The target is an SRPBCC family protein from Pseudomonadota, possibly a single domain of it. Its site is a largely hydrophobic helical stretch flanked by loops, and the minibinder faces it with two helices.

Target sequence: MAITVSIELNRDLEIPASYDEVFDLLADVPKSASHFPKVDKLVDLGNNAYRWEMEKVGVDKHAIQSVYACTYHADKEAGKITWSPIKGEGNGVVSGSWTLSAKGDNATAVKFQTSAELTVPLPSLLKLAISPVIKHEFNSLVDTYMANLKKAF

Starting binder: VSRNSSSSSDLFNRQFAIAVRRAEEYEERLRRKLPKLPPDEREQYRQEAQEKFARLVSRYLAEALEAAA

Folding the sequences together gives this model.
């Protein structure tokens, strides 16, 4: 009894801070994650790998939690930070990237791309109803994340 | 104080839990009903039931999300 939901999204934003400042914050996974809403716990797995344990949705035995782990790689000269999924560390398979470019001394253009596949232990009858809700929630979390990152500088 | 019990997150979480419980109950009813149907009608019946249930639940959950925003 499980539902799988696939999500892909992209965001473009400009951050009013220098390239080095923006890159260093985003490459510091715990610091970057502190701006992401509804993170219950970020577990350091070593070797720049982290497990995200998101705030539960629902109540008691009728609740779900998104849990996923990624290995992060940062390339400051290329302007890229990537994360690749670690299987077996939860119910999600998540990958993505930041792509950064300088827009002068005090502005940085940032592209956010992520792909996620979440498997939740819910009755199959909920698939058609729940998929839009999960996608909406994920988009909302990312929008808040972007807004918080812009204010961090 | 009542603020904690009436927050937008609490409302959405309760509505979500209700939707899960009703889906479990409805799937149990389907499990009991399907064997009573001719074998060649079972898959269509299940699909129609899923769509009907999804329409009812989608509206309520979408409304709860908007109220929480």
């Amino acid at each position: 009894m499980a539902i799988t939901v696939s999500i892909e999204l992209n965001r473009d934003l400009e951050i009013p801070a220098s390239y080095d400042e923006v890159f260093d914050l985003l490459a510091d996974v715990p610091k970057s994650a502190s701006h992401f809403p509804k993170v219950d716990k970020l577990v350091d797995l070593g070797n720049n790998a982290y497990r995200w344990e998101m705030e539960k949705v629902g109540v008691d035995k009728h609740a779900i939690q998104s849990v996923y782990a990624c290995t992060y790689h940062a390339d400051k000269e290329a302007g890229k930070i990537t994360w690749s999924p670690i299987k077996g560390e939860g119910n999600g398979v998540v990958s993505g990237s930041w792509t950064l470019s300088a827009k002068g001394d005090n502005a940085t253009a940032v592209k956010f791309q992520t792909s996620a596949e979440l498997t939740v232990p819910l009755p199959s009858l909920l698939k058609l109803a729940i998929s839009p809700v999960i996608k909406h929630e994920f988009n909302s979390l990312v929008d808040t994340y972007m807004a918080n990152l812009k204010k961090a500088f | 104080v009542s603020r904690n019990s009436s927050s937008s997150s609490d409302l959405f979480n309760r509505q979500f839990a209700i939707a899960v419980r009703r889906a479990e109950e409805y799937e149990e009813r389907l499990r009991r009903k399907l064997p009573k149907l001719p074998p060649d009608e079972r898959e269509q019946y299940r699909q129609e039931a899923q769509e009907k249930f999804a329409r009812l639940v989608s509206r309520y959950l979408a409304e709860a999300l908007e109220a929480a925003a």

All structures and binding outcomes here are computed predictions, with no affinity measurements behind them. Each change is made in the binder and compared with the running best, initially the starting design.

## Trial 1: A23V

A23, in the first helix, rests against target P123 and L126. A23V is predicted to disfavor binding and is dropped. Valine also reaches target L125, but binder E27 loses its hydrogen bonds to target S124, and binder F53 leaves target L126. The branched side chain may crowd this spot.

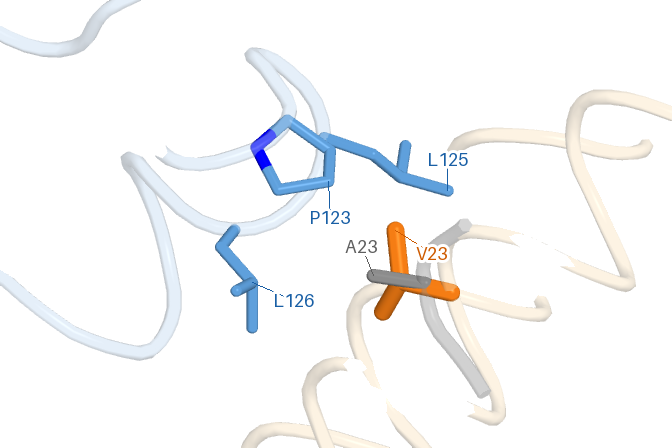
A23V beside target P123, L125 and L126, with the old side chain gray, the new one orange and target residues blue. In every panel, a dashed line is a polar contact in that particular model; only those that persist from model to model count as bonds in the text.

## Trial 2: S9W+A23G+A62M

A23 meets target P123 and L126, while S9 (first helix) and A62 (second helix) have no steady contacts. With these changes, the binder is predicted to bind more avidly, and this becomes the running best.

W9 lies against target K38 and E137, M62 covers target V133 and H136, and G23 only grazes the surface. The larger side chains plausibly extend the interface, though no change is isolated. Binder E27 again loses its bonds to target S124, so they seem dispensable.

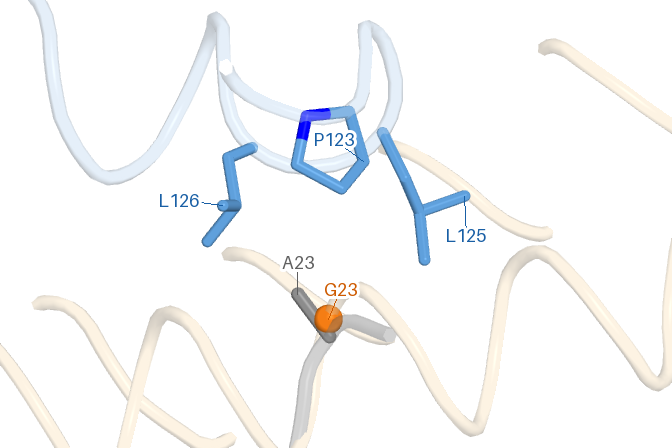
A23G beside target P123, L125 and L126.

## Trial 3: F16R+A54W+S58I

F16 sits among target V57, G58, I64 and I130. On the second helix, A54 meets target L128 and A129, and S58 brushes A129. Provided these changes are present, the predicted hold loosens greatly, so they are discarded. No reliable pose emerges. Arginine in a hydrophobic hollow and added bulk against the target helix are both plausible causes.

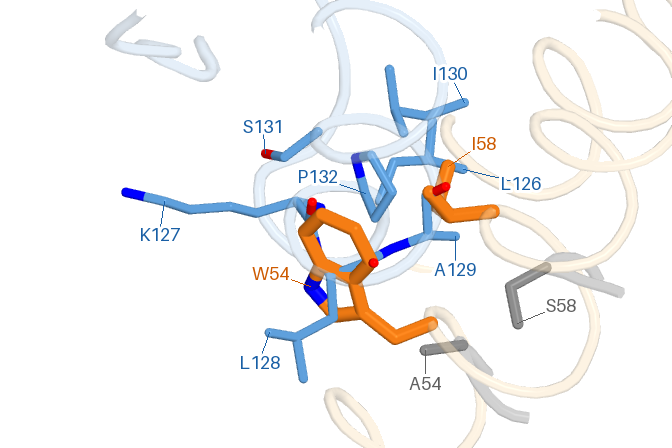
A54W and S58I near target L128, A129 and P132, with the variant laid onto the earlier design's pose.

## Trial 4: N13F+V20T+L65H

N13 hydrogen-bonds to the backbone of target G58, V20 touches target H62 and L122, and L65 contacts target V133 and H136. The prediction is severely impaired binding, and the running best stays. The binder's placement becomes uncertain. Removing a hydrogen-bonding group and making hydrophobic contacts more polar could each contribute.

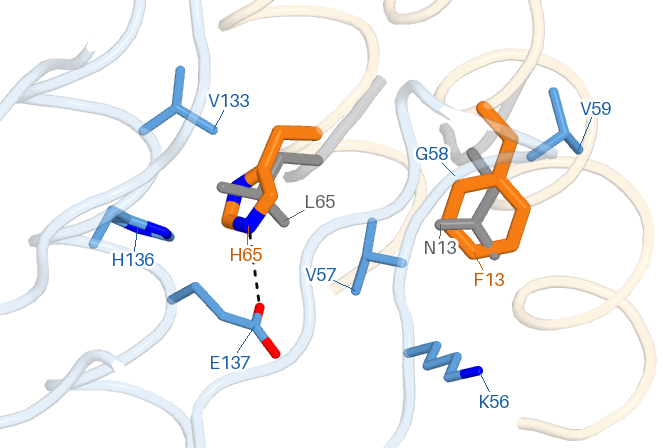
N13F and L65H with target G58, V133 and H136.

## Trial 5: R21M+E24D+F53H

R21 leans on target H62, E24 hydrogen-bonds to it and touches target P123, and F53 covers target L125 and L126. The modelled grip loosens, and the changes are dropped. M21 keeps its contact, but the shorter D24 loses the hydrogen bond and H53 scarcely reaches the leucines. Either loss could explain the result.

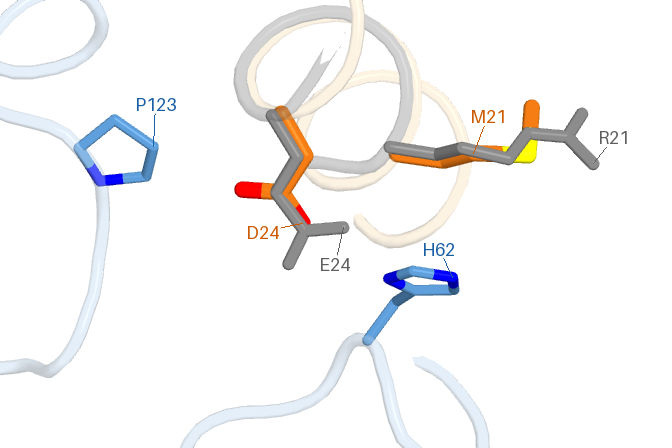
E24D and R21M beside target H62 and P123.

## Trial 6: A69Q

A69, the binder's last residue, has no steady target contact. The A69Q variant is predicted to bind better and becomes the running best. Glutamine hydrogen-bonds to target H136, E137 and S140. Its long arm and an amide that both donates and accepts bonds probably suit this polar end of the target helix.

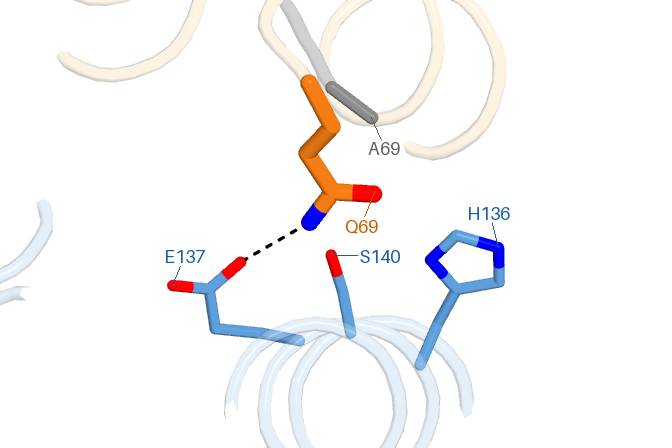
A69Q with target H136, E137 and S140.

## Trial 7: Q50D

Q50, in the second helix, hydrogen-bonds to the backbone of target S124 and lies against target L125 and L128. Q50D strongly disfavors predicted binding and is discarded. Aspartate loses the bond and retains only a glancing contact with L125. A short, charged side chain is probably a poor cover for leucines.

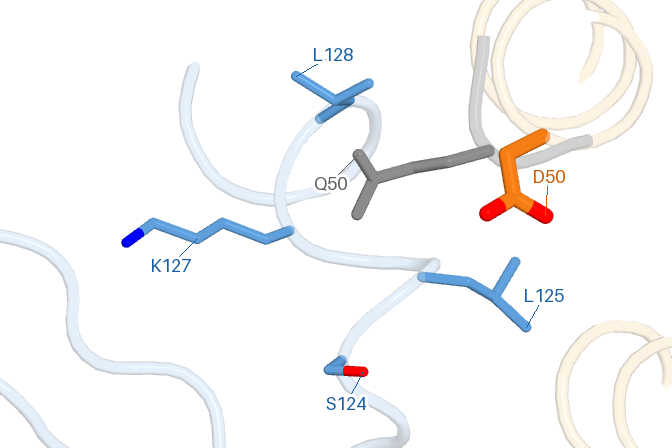
Q50D near target S124, L125 and L128.

## Trial 8: N13K+V20I+Y26E

N13 bonds to target G58, V20 meets target H62 and L122, and Y26 touches target L125. With these changes, the binder is expected to bind much as before, and the running best stays. K13 trades the backbone bond for a salt bridge with target E55, perhaps an even exchange. I20 and E26 keep their predecessors' contacts.

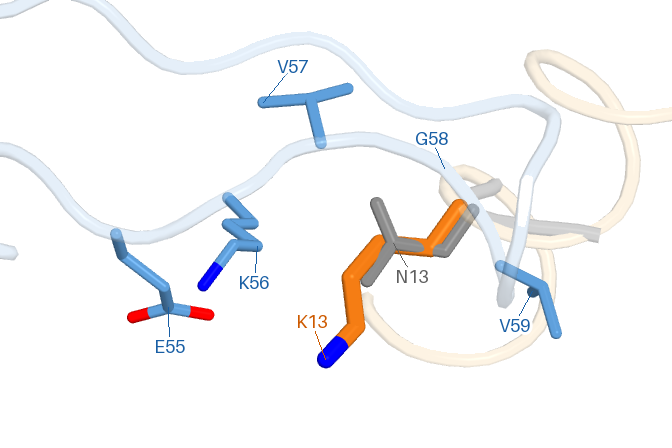
N13K beside target E55 and G58.

## Trial 9: V20I+E27M+L61I

V20 touches target H62 and L122, E27 lies on target P123 and L125, and L61 meets target V133. With these changes present, the hold is expected to loosen sharply, so they are dropped. No dependable pose is found. Since V20I was tolerated in trial 8, suspicion falls on E27M, L61I or the combination.

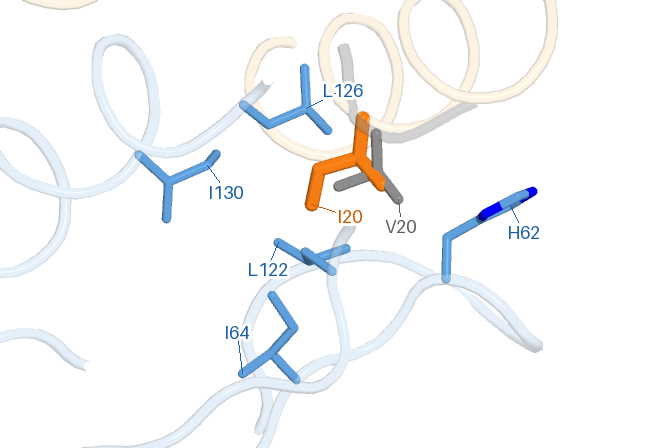
V20I among target H62, I64 and L122.

## Trial 10: V20K

V20 sits against target H62 and L122. The prediction for V20K is greatly impaired binding, and valine stays. Lysine touches the same residues, but binder E24 and Q69 lose their hydrogen bonds to target H62 and H136, respectively. A long, charged side chain at this hydrophobic spot likely shifts the binder, even though binder E27 regains its bonds to target S124.

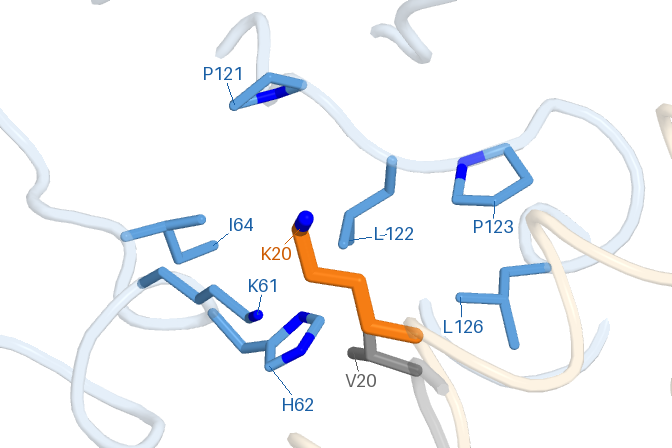
V20K near target H62, L122 and L126.

## Trial 11: Q50M

Q50 bonds to target S124 and covers target L125 and L128. After Q50M, the modelled grip is about as it was, and the change is not kept. Methionine gives up the hydrogen bond but still covers both leucines. Set beside Q50D, this suggests that reach and nonpolar contact matter more here than the bond.

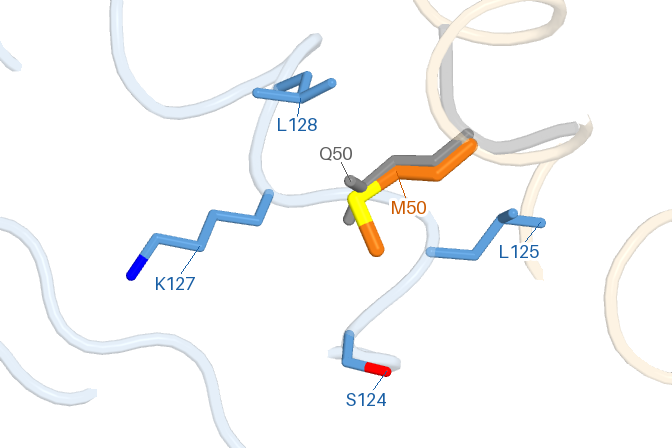
Q50M with target S124, L125 and L128.

## Trial 12: F12V+G23M+Q50T

F12 contacts target V57 and V133, G23 skims target L125 and L126, and Q50 meets target S124, L125 and L128. This variant is predicted to bind far worse and is discarded. It has no reliable pose. Shortening positions 12 and 50 could remove useful packing, while methionine could crowd position 23.

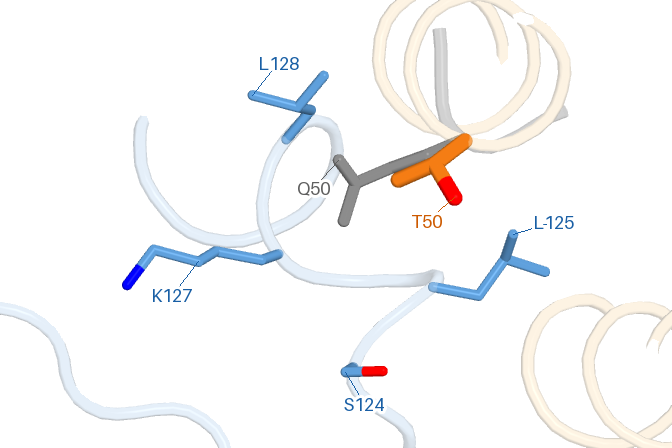
Q50T near target S124, L125 and L128, with the variant laid onto the earlier design's pose.

## Trial 13: W9P+F12Y+L61A

W9 lies against target K38 and E137 and hydrogen-bonds to target E55. F12 touches target V57 and V133, and L61 also meets V133. These changes strongly disfavor predicted binding and are dropped. The pose is unresolved. Proline may disturb the helix, tyrosine adds a hydroxyl among valines, and alanine removes packing, but their effects cannot be separated.

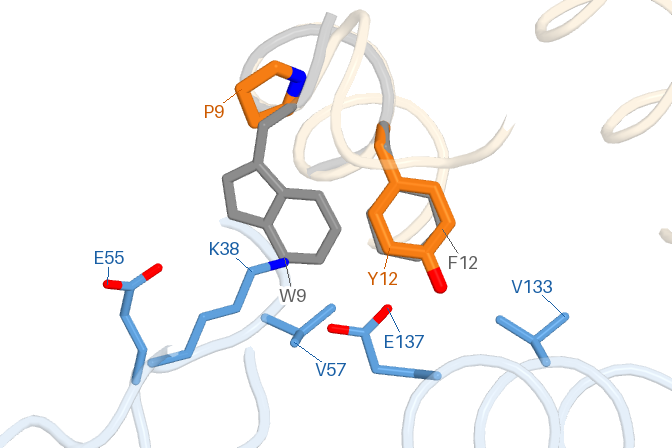
F12Y and W9P with target K38, E55, V57, V133 and E137.

## Trial 14: E27S+V57T+R59G

E27 rests on target P123 and L125, binder V57 grazes target A129, and R59 has no steady contact. With these changes, the binder is predicted to bind more avidly, and this becomes the running best. S27 keeps the same partners, T57 settles against A129, and G59 stays clear of the target. These small differences do not clearly explain the gain.

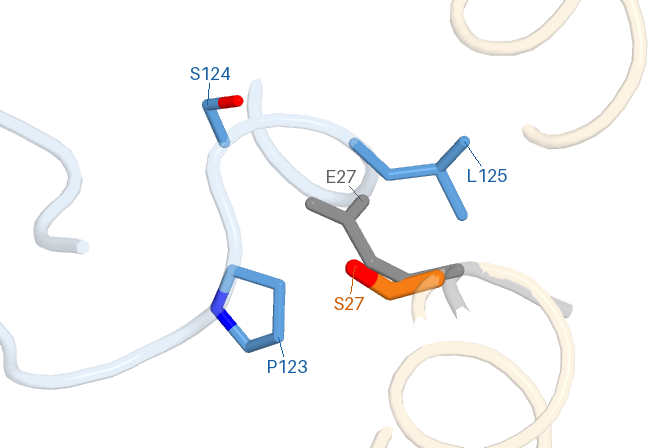
E27S beside target P123, S124 and L125.

## Trial 15: S5G

S5, in the binder's opening loop, has no steady target contact. With S5G present, the predicted hold is about the same, and serine stays. Glycine makes no lasting contact either, as fits a position outside the interface.

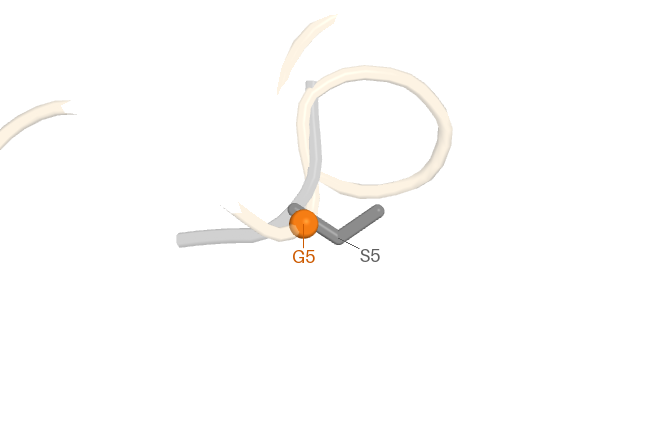
S5G, with no target residue close enough to be drawn.

## Trial 16: N13K+Q50M+E66K

N13 bonds to target G58, Q50 meets target S124, L125 and L128, and E66 brushes target H136. The prediction is essentially unaltered binding, so nothing is carried forward. K13 again pairs with target E55, M50 covers the leucines, and K66 lies against H136. The new contacts may simply offset the lost backbone bonds.

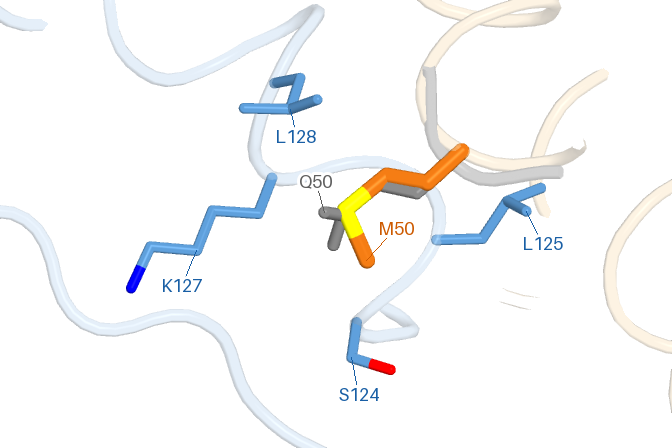
Q50M beside target S124, L125 and L128.

## Trial 17: V20I+Q50M+E66K

V20 touches target H62, L122 and L126, Q50 meets target S124, L125 and L128, and E66 skims target H136. The modelled grip stays about as it was, and the running best stands. I20 leaves L126, M50 keeps the leucines, and K66 rests on H136. Overall packing probably changes little.

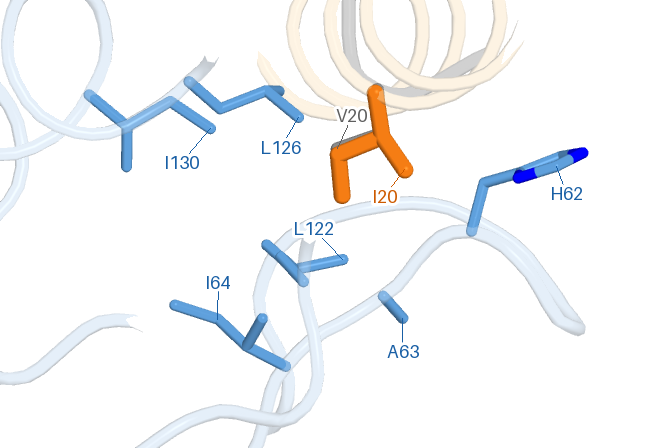
V20I with target H62, L122 and L126.

## Trial 18: R21A+Q50M+S58R

R21 leans on target H62, Q50 meets target S124, L125 and L128, and S58 touches target A129. This variant is predicted to bind about as well and is not kept. A21 still touches H62, and M50 covers the leucines. R58 hydrogen-bonds to the backbone of target L128 and reaches target P132, suggesting room for a long, flexible side chain.

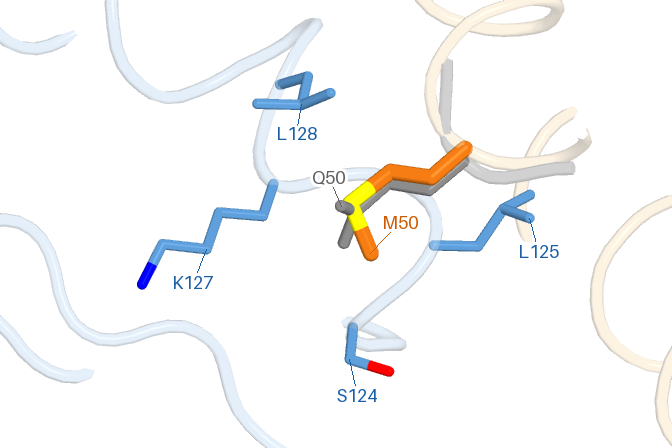
Q50M near target S124, L125 and L128.

## Trial 19: V20I

V20 contacts target H62, L122 and L126. Alone, V20I is predicted to be roughly binding-neutral, and valine stays. Isoleucine exchanges L126 for target A63 while keeping the other contacts. Either branched hydrophobic residue appears to fit.

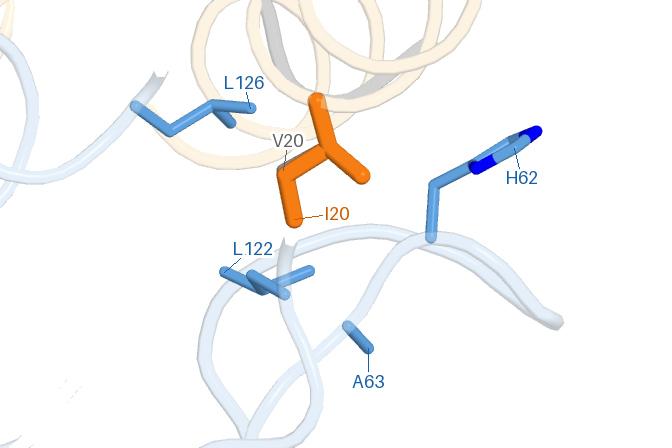
V20I among target H62, A63, L122 and L126.

## The overall best

The best design comes from trial 14 and carries S9W+A23G+E27S+V57T+R59G+A62M+A69Q. It is predicted to bind far better than the start, with a confidently modelled interface.

Final binder: VSRNSSSSWDLFNRQFAIAVRRGEEYSERLRRKLPKLPPDEREQYRQEAQEKFARLTSGYLMEALEAAQ

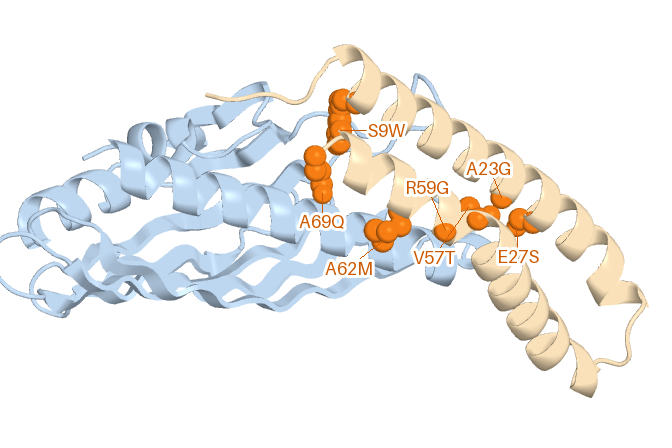
The final complex, with the target pale blue, the binder pale orange and side chains that differ from the start as orange spheres.

## What this target wants

The predictions favor a hydrophobic center: binder F12 and F16 against target V57 and V133, valine or isoleucine at 20 by target L122, F53 over target L125 and L126, and L61, M62 and L65 along target V133. Apart from position 20, this rests on contacts and combined changes. Binder position 50 needs a long, uncharged side chain, glutamine or methionine, over target L125 and L128.

At the edges, the predictions favor binder Q69 bonding to target H136, E137 and S140, the only gain traced to a single change. They also support, less directly, W9 by target K38 and E137, E24 reaching target H62, and asparagine or lysine at 13.

They argue against lysine at binder position 20, aspartate at 50 and probably anything larger than alanine at 23. Combinations that shrink or polarize the hydrophobic center also fare poorly, and added contacts alone do not guarantee better predicted binding.